# Shaping a minibinder for a Chryseobacterium DUF5655 protein

The starting design is an 85-residue minibinder whose three helices lie against a DUF5655 domain-containing protein from Chryseobacterium.

Target sequence: METITQHQKQFQYAEAYISDMLMLKNIFLETQHLKKADHSFGLPFLLAKNDREVIAFASLIVNEKEKISFKIYDKNSMTEAEKRNFSSRAERYCRNNQTPNFQDPEQLKSSISSMISWLNTE

Starting design: NNLSEKELQKIKLERRLKAYEKYFWEEVEDVDEELSEEEMLKEIKELIKDIAKEDNKKISEENLEFVAIIIYNGIILARILKKQQ

The two are predicted to dock like this:
Amino acid sequence: METITQHQKQFQYAEAYISDMLMLKNIFLETQHLKKADHSFGLPFLLAKNDREVIAFASLIVNEKEKISFKIYDKNSMTEAEKRNFSSRAERYCRNNQTPNFQDPEQLKSSISSMISWLNTE
Amino acid sequence: NNLSEKELQKIKLERRLKAYEKYFWEEVEDVDEELSEEEMLKEIKELIKDIAKEDNKKISEENLEFVAIIIYNGIILARILKKQQ
């Protein structure tokens, strides 16, 4: 059998931005079969895109032992090798960028303002 | 001649942001003084409402809850990072 499952190293990886949150909410709700986001949505930090379509995202979470971890939410369009590659990249990003901008009050305010603005475009 | 309504809203928001900064930066030795998840979410929702009001924007209850979850998660992550130092 030929290698049908392409090594999809051609995914584009990008940081998650405020403008992505509505779309990521929708991916989360669909993949988790929920009507309402909960704490497991986490804090998104990395996207995997195929062409221009976001097909998965990684999100920071706090586990039961109060340690930082992440969870990957995907549209079931990634192979196991692709999931491992995304997971490895998410882990590297986590180690390099562990501080959210919410520590600075002005950046916290700006982040909230941006989310309100983007969500109200619906 | 008192402060304008916008100036009062700005002062209120600055005070609320400073209270949240205190939660992040102040060392808390007394576990009984830590806010619960429910209490934190309530305060975060009030902050979001204050910001929406300053921006002259409305926010639905669903979106309020969604933004509050995001901010809450970010605050908890920052606290854990701070405790590791």
């Amino acid at each position: 059998m030929e290698t049908i499952t392409q090594h999809q190293k051609q995914f584009q990886y990008a940081e998650a931005y405020i403008s992505d949150m509505l779309m990521l909410k929708n991916i989360f709700l669909e993949t988790q079969h929920l009507k309402k986001a909960d704490h497991s949505f986490g804090l998104p930090f990395l996207l995997a895109k195929n062409d221009r379509e976001v097909i998965a995202f990684a999100s920071l979470i706090v586990n039961e032992k109060e340690k930082i971890s992440f969870k990957i939410y995907d549209k079931n369009s990634m192979t196991e090798a692709e999931k491992r590659n995304f997971s490895s990249r998410a882990e590297r990003y986590c180690r390099n960028n562990q501080t959210p901008n919410f520590q600075d009050p002005e950046q916290l305010k700006s982040s909230i303002s941006s989310m309100i603005s983007w969500l109200n475009t619906e | 001649n008192n402060l304008s309504e916008k100036e009062l809203q700005k002062i209120k928001l600055e005070r609320r942001l400073k209270a949240y900064e205190k939660y992040f930066w102040e060392e808390v030795e007394d576990v009984d003084e830590e806010l619960s998840e429910e209490e934190m979410l309530k305060e975060i929702k009030e902050l979001i409402k204050d910001i929406a009001k300053e921006d002259n924007k409305k926010i639905s209850e669903e979106n309020l809850e969604f933004v509050a979850i995001i901010i809450y998660n970010g605050i908890i992550l920052a606290r854990i990072l701070k405790k590791q130092q």

Binder helix 1 rests near target Q103, P105 and K109, while helix 2 follows the target helix bearing I112 and I116. Helix 3 runs from a hydrophobic patch around target M21, F41 and M115, past the H39 loop, to strand residues V62 and I68.

All structures and outcomes here are computed predictions, with nothing measured in a lab. Mutations always refer to the binder, and each mutant is built on and compared with the reference, the best design so far.

## V67→I + L81→F

Problem: What happens when V67→I + L81→F enlarges two side chains on helix 3?

Solution: The pair is predicted to be helpful, and this mutant becomes the reference. Isoleucine keeps valine's contact with target M115 and also reaches I116 and L119, plausibly covering more hydrophobic surface. Phenylalanine stays against target I68 and trades T99 for Q98. Neither mutation can be credited separately.

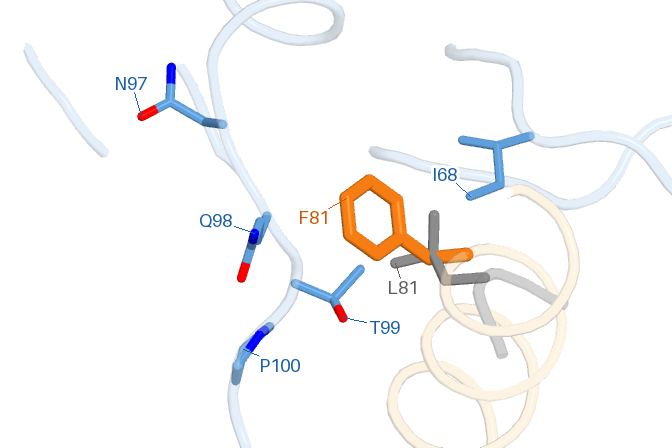
L81→F beside target I68 and N97 to P100, with the old side chain gray, the new one orange and target residues blue. The close-ups each come from a single predicted structure, whose polar contacts are dashed; the discussion ignores those that don't recur across predictions.

## A52→I + I76→L

Problem: How does the design respond to A52→I + I76→L, on helices 2 and 3?

Solution: This mutant is predicted to be very harmful and is dropped. Position 52 goes from grazing target I116 to pressing against it, while position 76 only brushes target V62 with either side chain. Isoleucine may crowd a space suited to alanine, although I76→L could also be responsible.

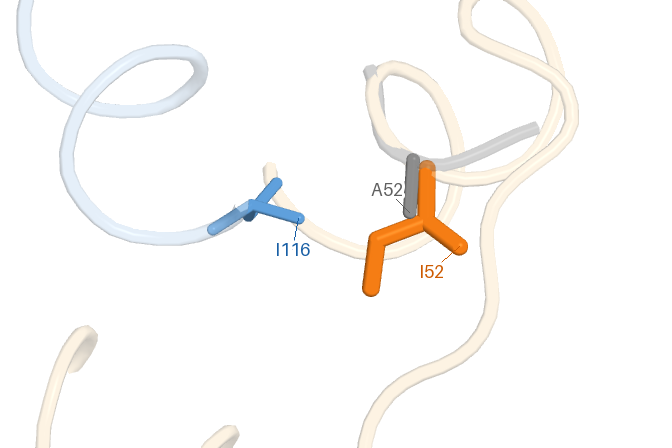
A52→I next to target I116.

## E54→D + I80→F

Problem: What does E54→D + I80→F do, shortening an acid on helix 2 and adding a ring to helix 3?

Solution: It is predicted to be harmless, with no real gain, so the reference stands. The shorter aspartate loses the salt bridge to target K109. Phenylalanine keeps target V62 and I68 and adds E66, while binder E65 gains a salt bridge to target K36. Gains and losses may cancel.

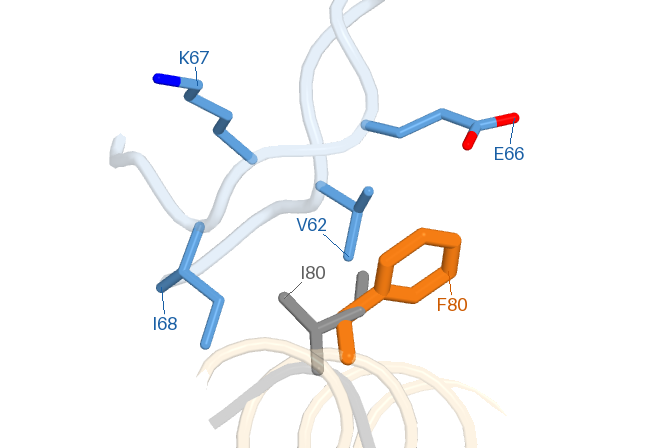
I80→F with target V62, E66, K67 and I68.

## I59→V + F81→I

Problem: What comes of I59→V + F81→I, which puts smaller side chains in helix 3 and the loop before it?

Solution: The combination is predicted to be harmless, leaving the reference unchanged. Valine settles against target I116, which isoleucine only skimmed. Position 81 holds target I68 and exchanges Q98 for T99, suggesting that an aromatic ring is not essential there.

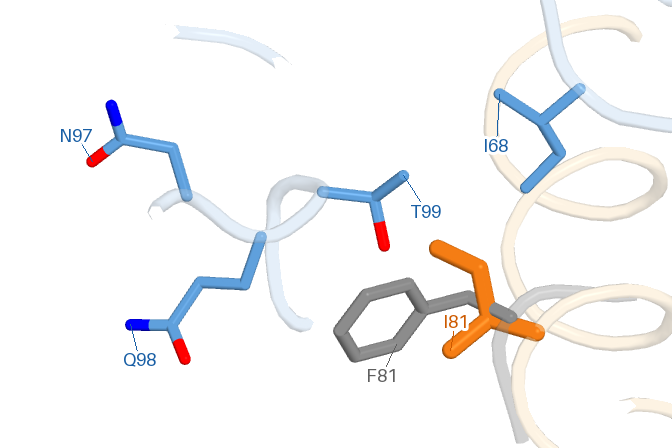
F81→I near target I68, N97, Q98 and T99.

## W25→L + Q84→Y

Problem: How does W25→L + Q84→Y fare, altering helix 1 and the end of helix 3?

Solution: The pair is predicted to be harmful and is set aside. Tryptophan spans target F102 and Q103, whereas leucine reaches only Q103, and binder L47 loses target L108. Position 84 stays peripheral, grazing target E66 instead of K67 and I68. Losing the broad ring is a plausible cause, though it is not tested alone.

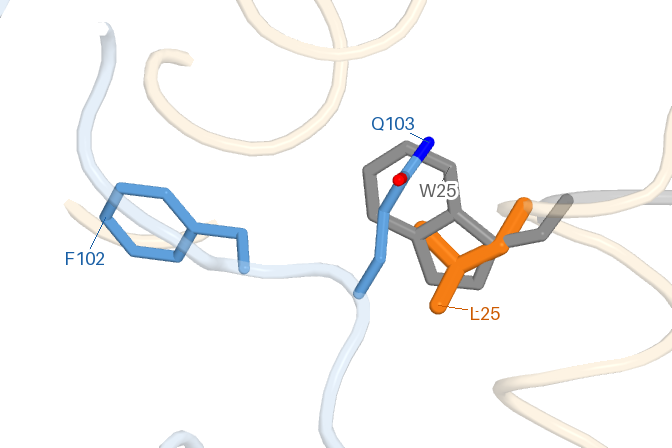
W25→L beside target F102 and Q103.

## I51→F + E62→D

Problem: What follows from I51→F + E62→D, a ring on helix 2 and a shorter acid on helix 3?

Solution: Together they are predicted to be harmful, so neither is kept. Isoleucine lies against target K109, I112 and S113, but phenylalanine finds no lasting contact. Aspartate gives up the salt bridge to target K25. Other binder contacts with target F102 and L108 also disappear, hinting at a wider disturbance.

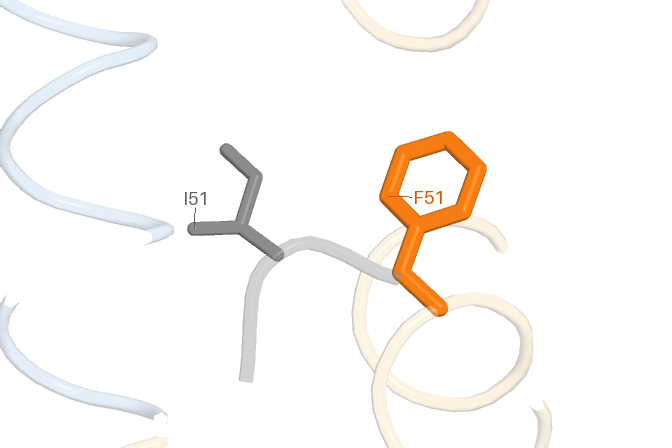
I51→F, with the old binder overlaid on the new pose and no target residue near enough to draw.

## I48→L

Problem: Does moving a side-chain branch with I48→L matter on helix 2?

Solution: Yes, it is predicted to be harmful, and isoleucine stays. Leucine retains target I112 but loses I116. Although binder W25 and I51 gain contacts, binder K57 loses its hydrogen bond to target S117, and helix 3 loses some packing against target I61 and L119. Branching close to the backbone may help seat this helix.

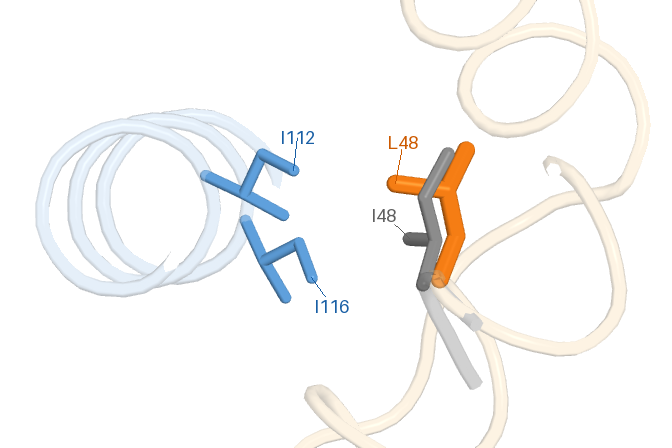
I48→L with target I112 and I116.

## E37→Q

Problem: What is the effect of removing a helix 2 charge with E37→Q?

Solution: The mutation is predicted to be harmless but is not adopted. Glutamine packs less against target H39 than glutamate does, yet still hydrogen bonds to it. A polar partner seems sufficient here, even without a negative charge.

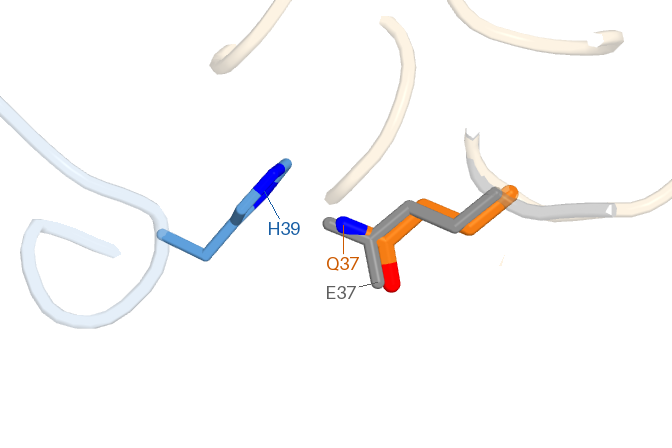
E37→Q next to target H39.

## I51→F + N73→S

Problem: How does I51→F + N73→S play out, with more bulk on helix 2 and less on helix 3?

Solution: This pairing is predicted to be harmful, and the reference holds. Phenylalanine now meets target K109 and I112 but misses S113. Serine stays against target G42 without asparagine's hydrogen bonds to the backbone of H39 and G42, perhaps because it is too short. Either mutation could account for the decline.

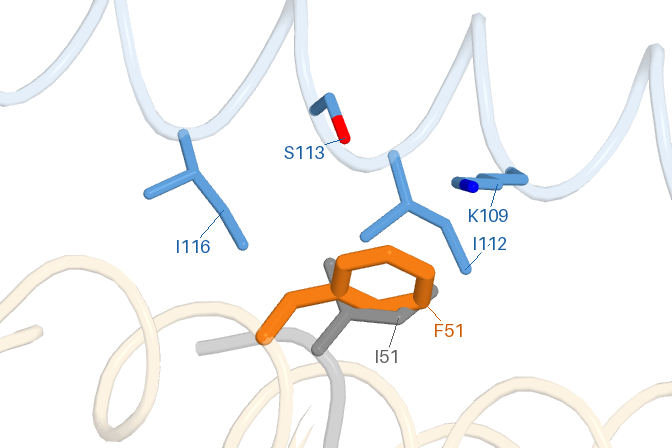
I51→F among target K109, I112, S113 and I116.

## I80→V

Problem: What does trimming helix 3 with I80→V do?

Solution: The trim is predicted to be harmless, and the reference remains. Valine preserves the contacts with target V62 and I68 and adds K67. This strand surface appears to accept hydrophobic side chains of several sizes.

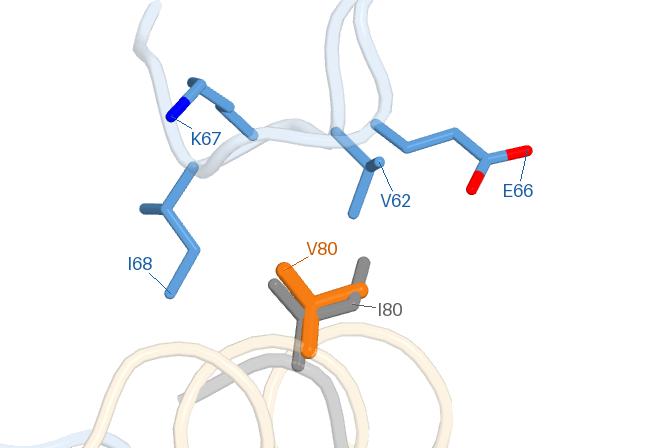
I80→V alongside target V62, E66, K67 and I68.

## N73→L

Problem: What if N73→L replaces an amide on helix 3 with a similarly sized hydrophobic group?

Solution: The swap is predicted to be very harmful and is discarded. Leucine still touches target G42, but its side chain cannot hydrogen bond to the backbone of H39 and G42. Binder F66 and I70 also lose target M21. The likely cost is covering polar backbone groups without giving them a partner.

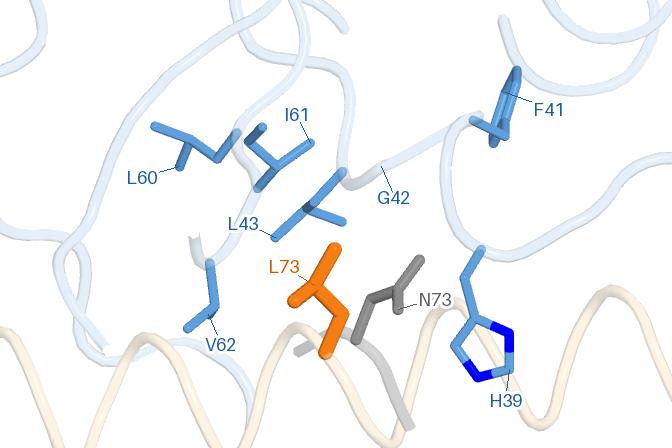
N73→L with target H39, F41, G42, L43 and L60 to V62.

## I59→Q

Problem: How does the loop between helices 2 and 3 take the polar mutation I59→Q?

Solution: It is predicted to be harmful, so isoleucine is retained. Both side chains merely brush target I116, and glutamine also grazes N120. Elsewhere, binder Y20 loses target L108. The direct contacts explain little, but a hydrophobic residue may support the binder's own loop, consistent with the tolerance for valine.

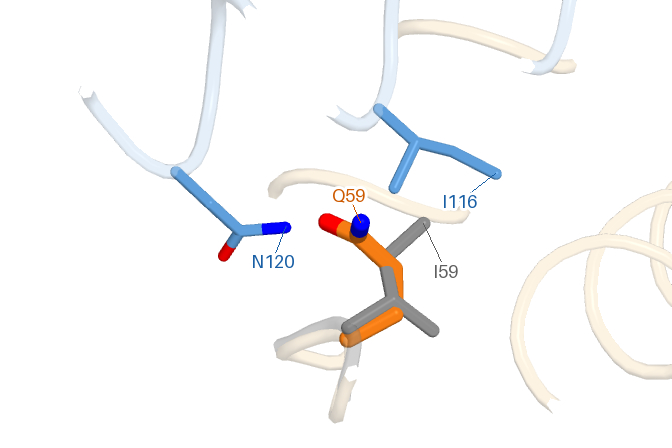
I59→Q near target I116 and N120.

## L47→I

Problem: Does moving a side-chain branch with L47→I matter on helix 2?

Solution: Yes, it is predicted to be helpful, giving a new reference. Position 47 itself loses target L108 and now only skims I112. However, binder Y20 gains a hydrogen bond to the backbone of target F102, and binder E21 and F81 meet target P105 and T99, respectively. The benefit may be indirect, through how the helices settle.

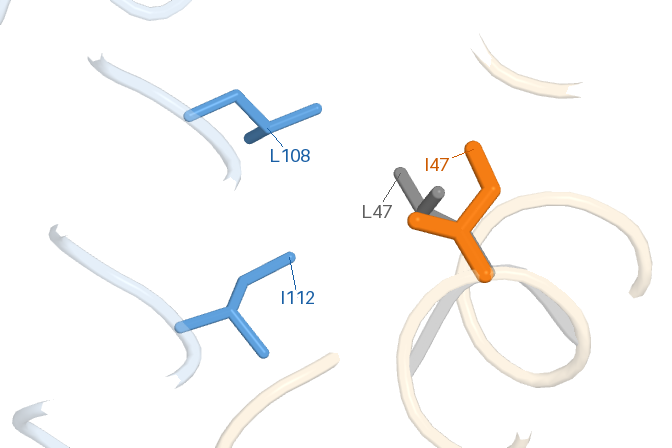
L47→I beside target L108 and I112.

## I48→V

Problem: What happens when I48→V shortens the neighboring side chain?

Solution: This mutant is predicted to be harmless and does not replace the reference. Isoleucine here contacts target I112, while valine meets both I112 and I116. Unlike leucine, valine shares isoleucine's branch at the beta carbon, supporting the idea that shape matters more than size.

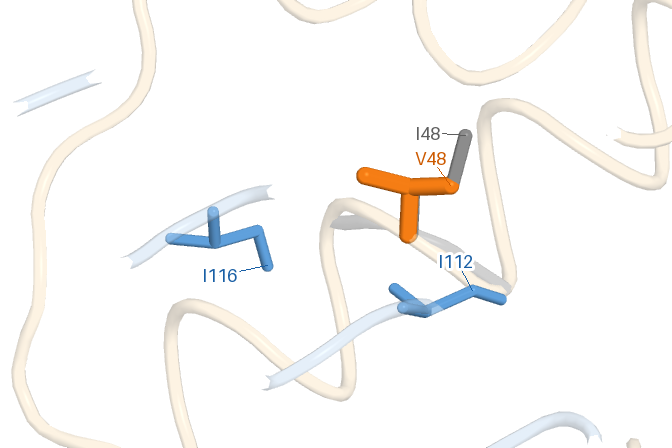
I48→V with target I112 and I116.

## E61→K

Problem: What does reversing a charge on helix 3 with E61→K do?

Solution: The reversal is predicted to be harmless and is not carried forward. Neither side chain makes a lasting contact with the target, which probably explains the indifference. Binder F81 loses target T99 at no evident cost.

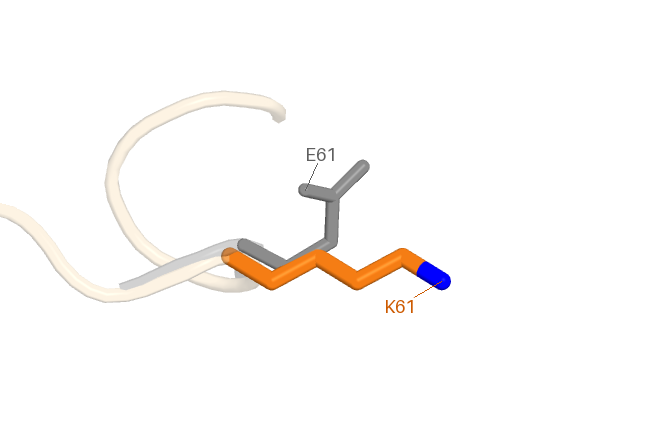
E61→K, with no target residue close enough to show.

## I59→W + I71→V

Problem: How does I59→W + I71→V fare, enlarging a loop residue and shrinking one on helix 3?

Solution: The pair is predicted to be very harmful, and both are dropped. Binder I71 nestles among target F102, L108, I112 and M115, but valine keeps only I112. Tryptophan grazes target N120 in place of I116. An underfilled pocket is a plausible cause, though the bulky ring may also upset the loop.

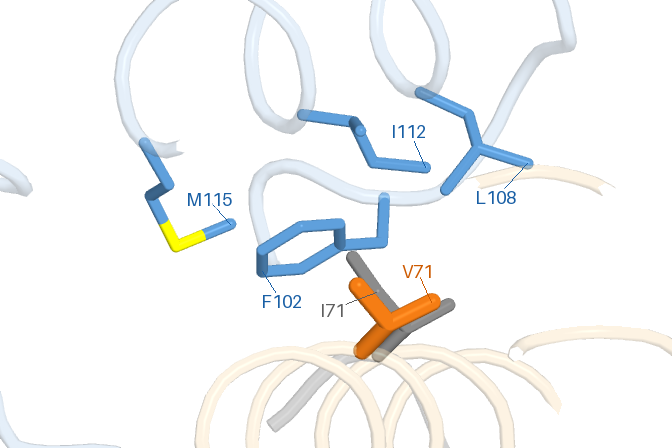
I71→V amid target F102, L108, I112 and M115.

## The final design: L47→I + V67→I + L81→F

The best design carries these three mutations, which together are predicted to be very helpful relative to the start. Its interface is modelled with confidence.

Final sequence: NNLSEKELQKIKLERRLKAYEKYFWEEVEDVDEELSEEEMLKEIKEIIKDIAKEDNKKISEENLEFIAIIIYNGIILARIFKKQQ

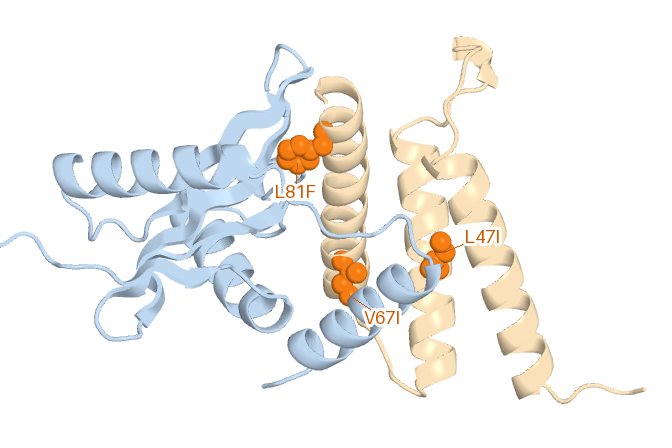
The final complex, with the target pale blue, the binder pale orange and side chains that differ from the start as orange spheres.

## What this target wants

The predictions favor a closely fitted hydrophobic center. Binder F66 and I70 cover target M21 and F41, while binder I48, I51, I67 and I71 line the target helix from L108 to L119. Beta-branched residues are preferred at binder positions 47 and 48. Binder W25 covers the target's F102 loop, and binder L77 lies on the strands, where positions 80 and 81 accept varied hydrophobic side chains.

Around that center, the predictions favor specific polar partners, above all binder N73 for the backbone of target H39 and G42. Binder position 37 can use an acid or an amide, and Y20 offers a hydrogen bond to the target backbone.

In the binder, they argue against leucine at 48 or 73 and glutamine at 59. Extra bulk at 51, 52 or 59 and smaller side chains at 25, 62, 71 or 73 also look risky, although that evidence comes only from paired mutations.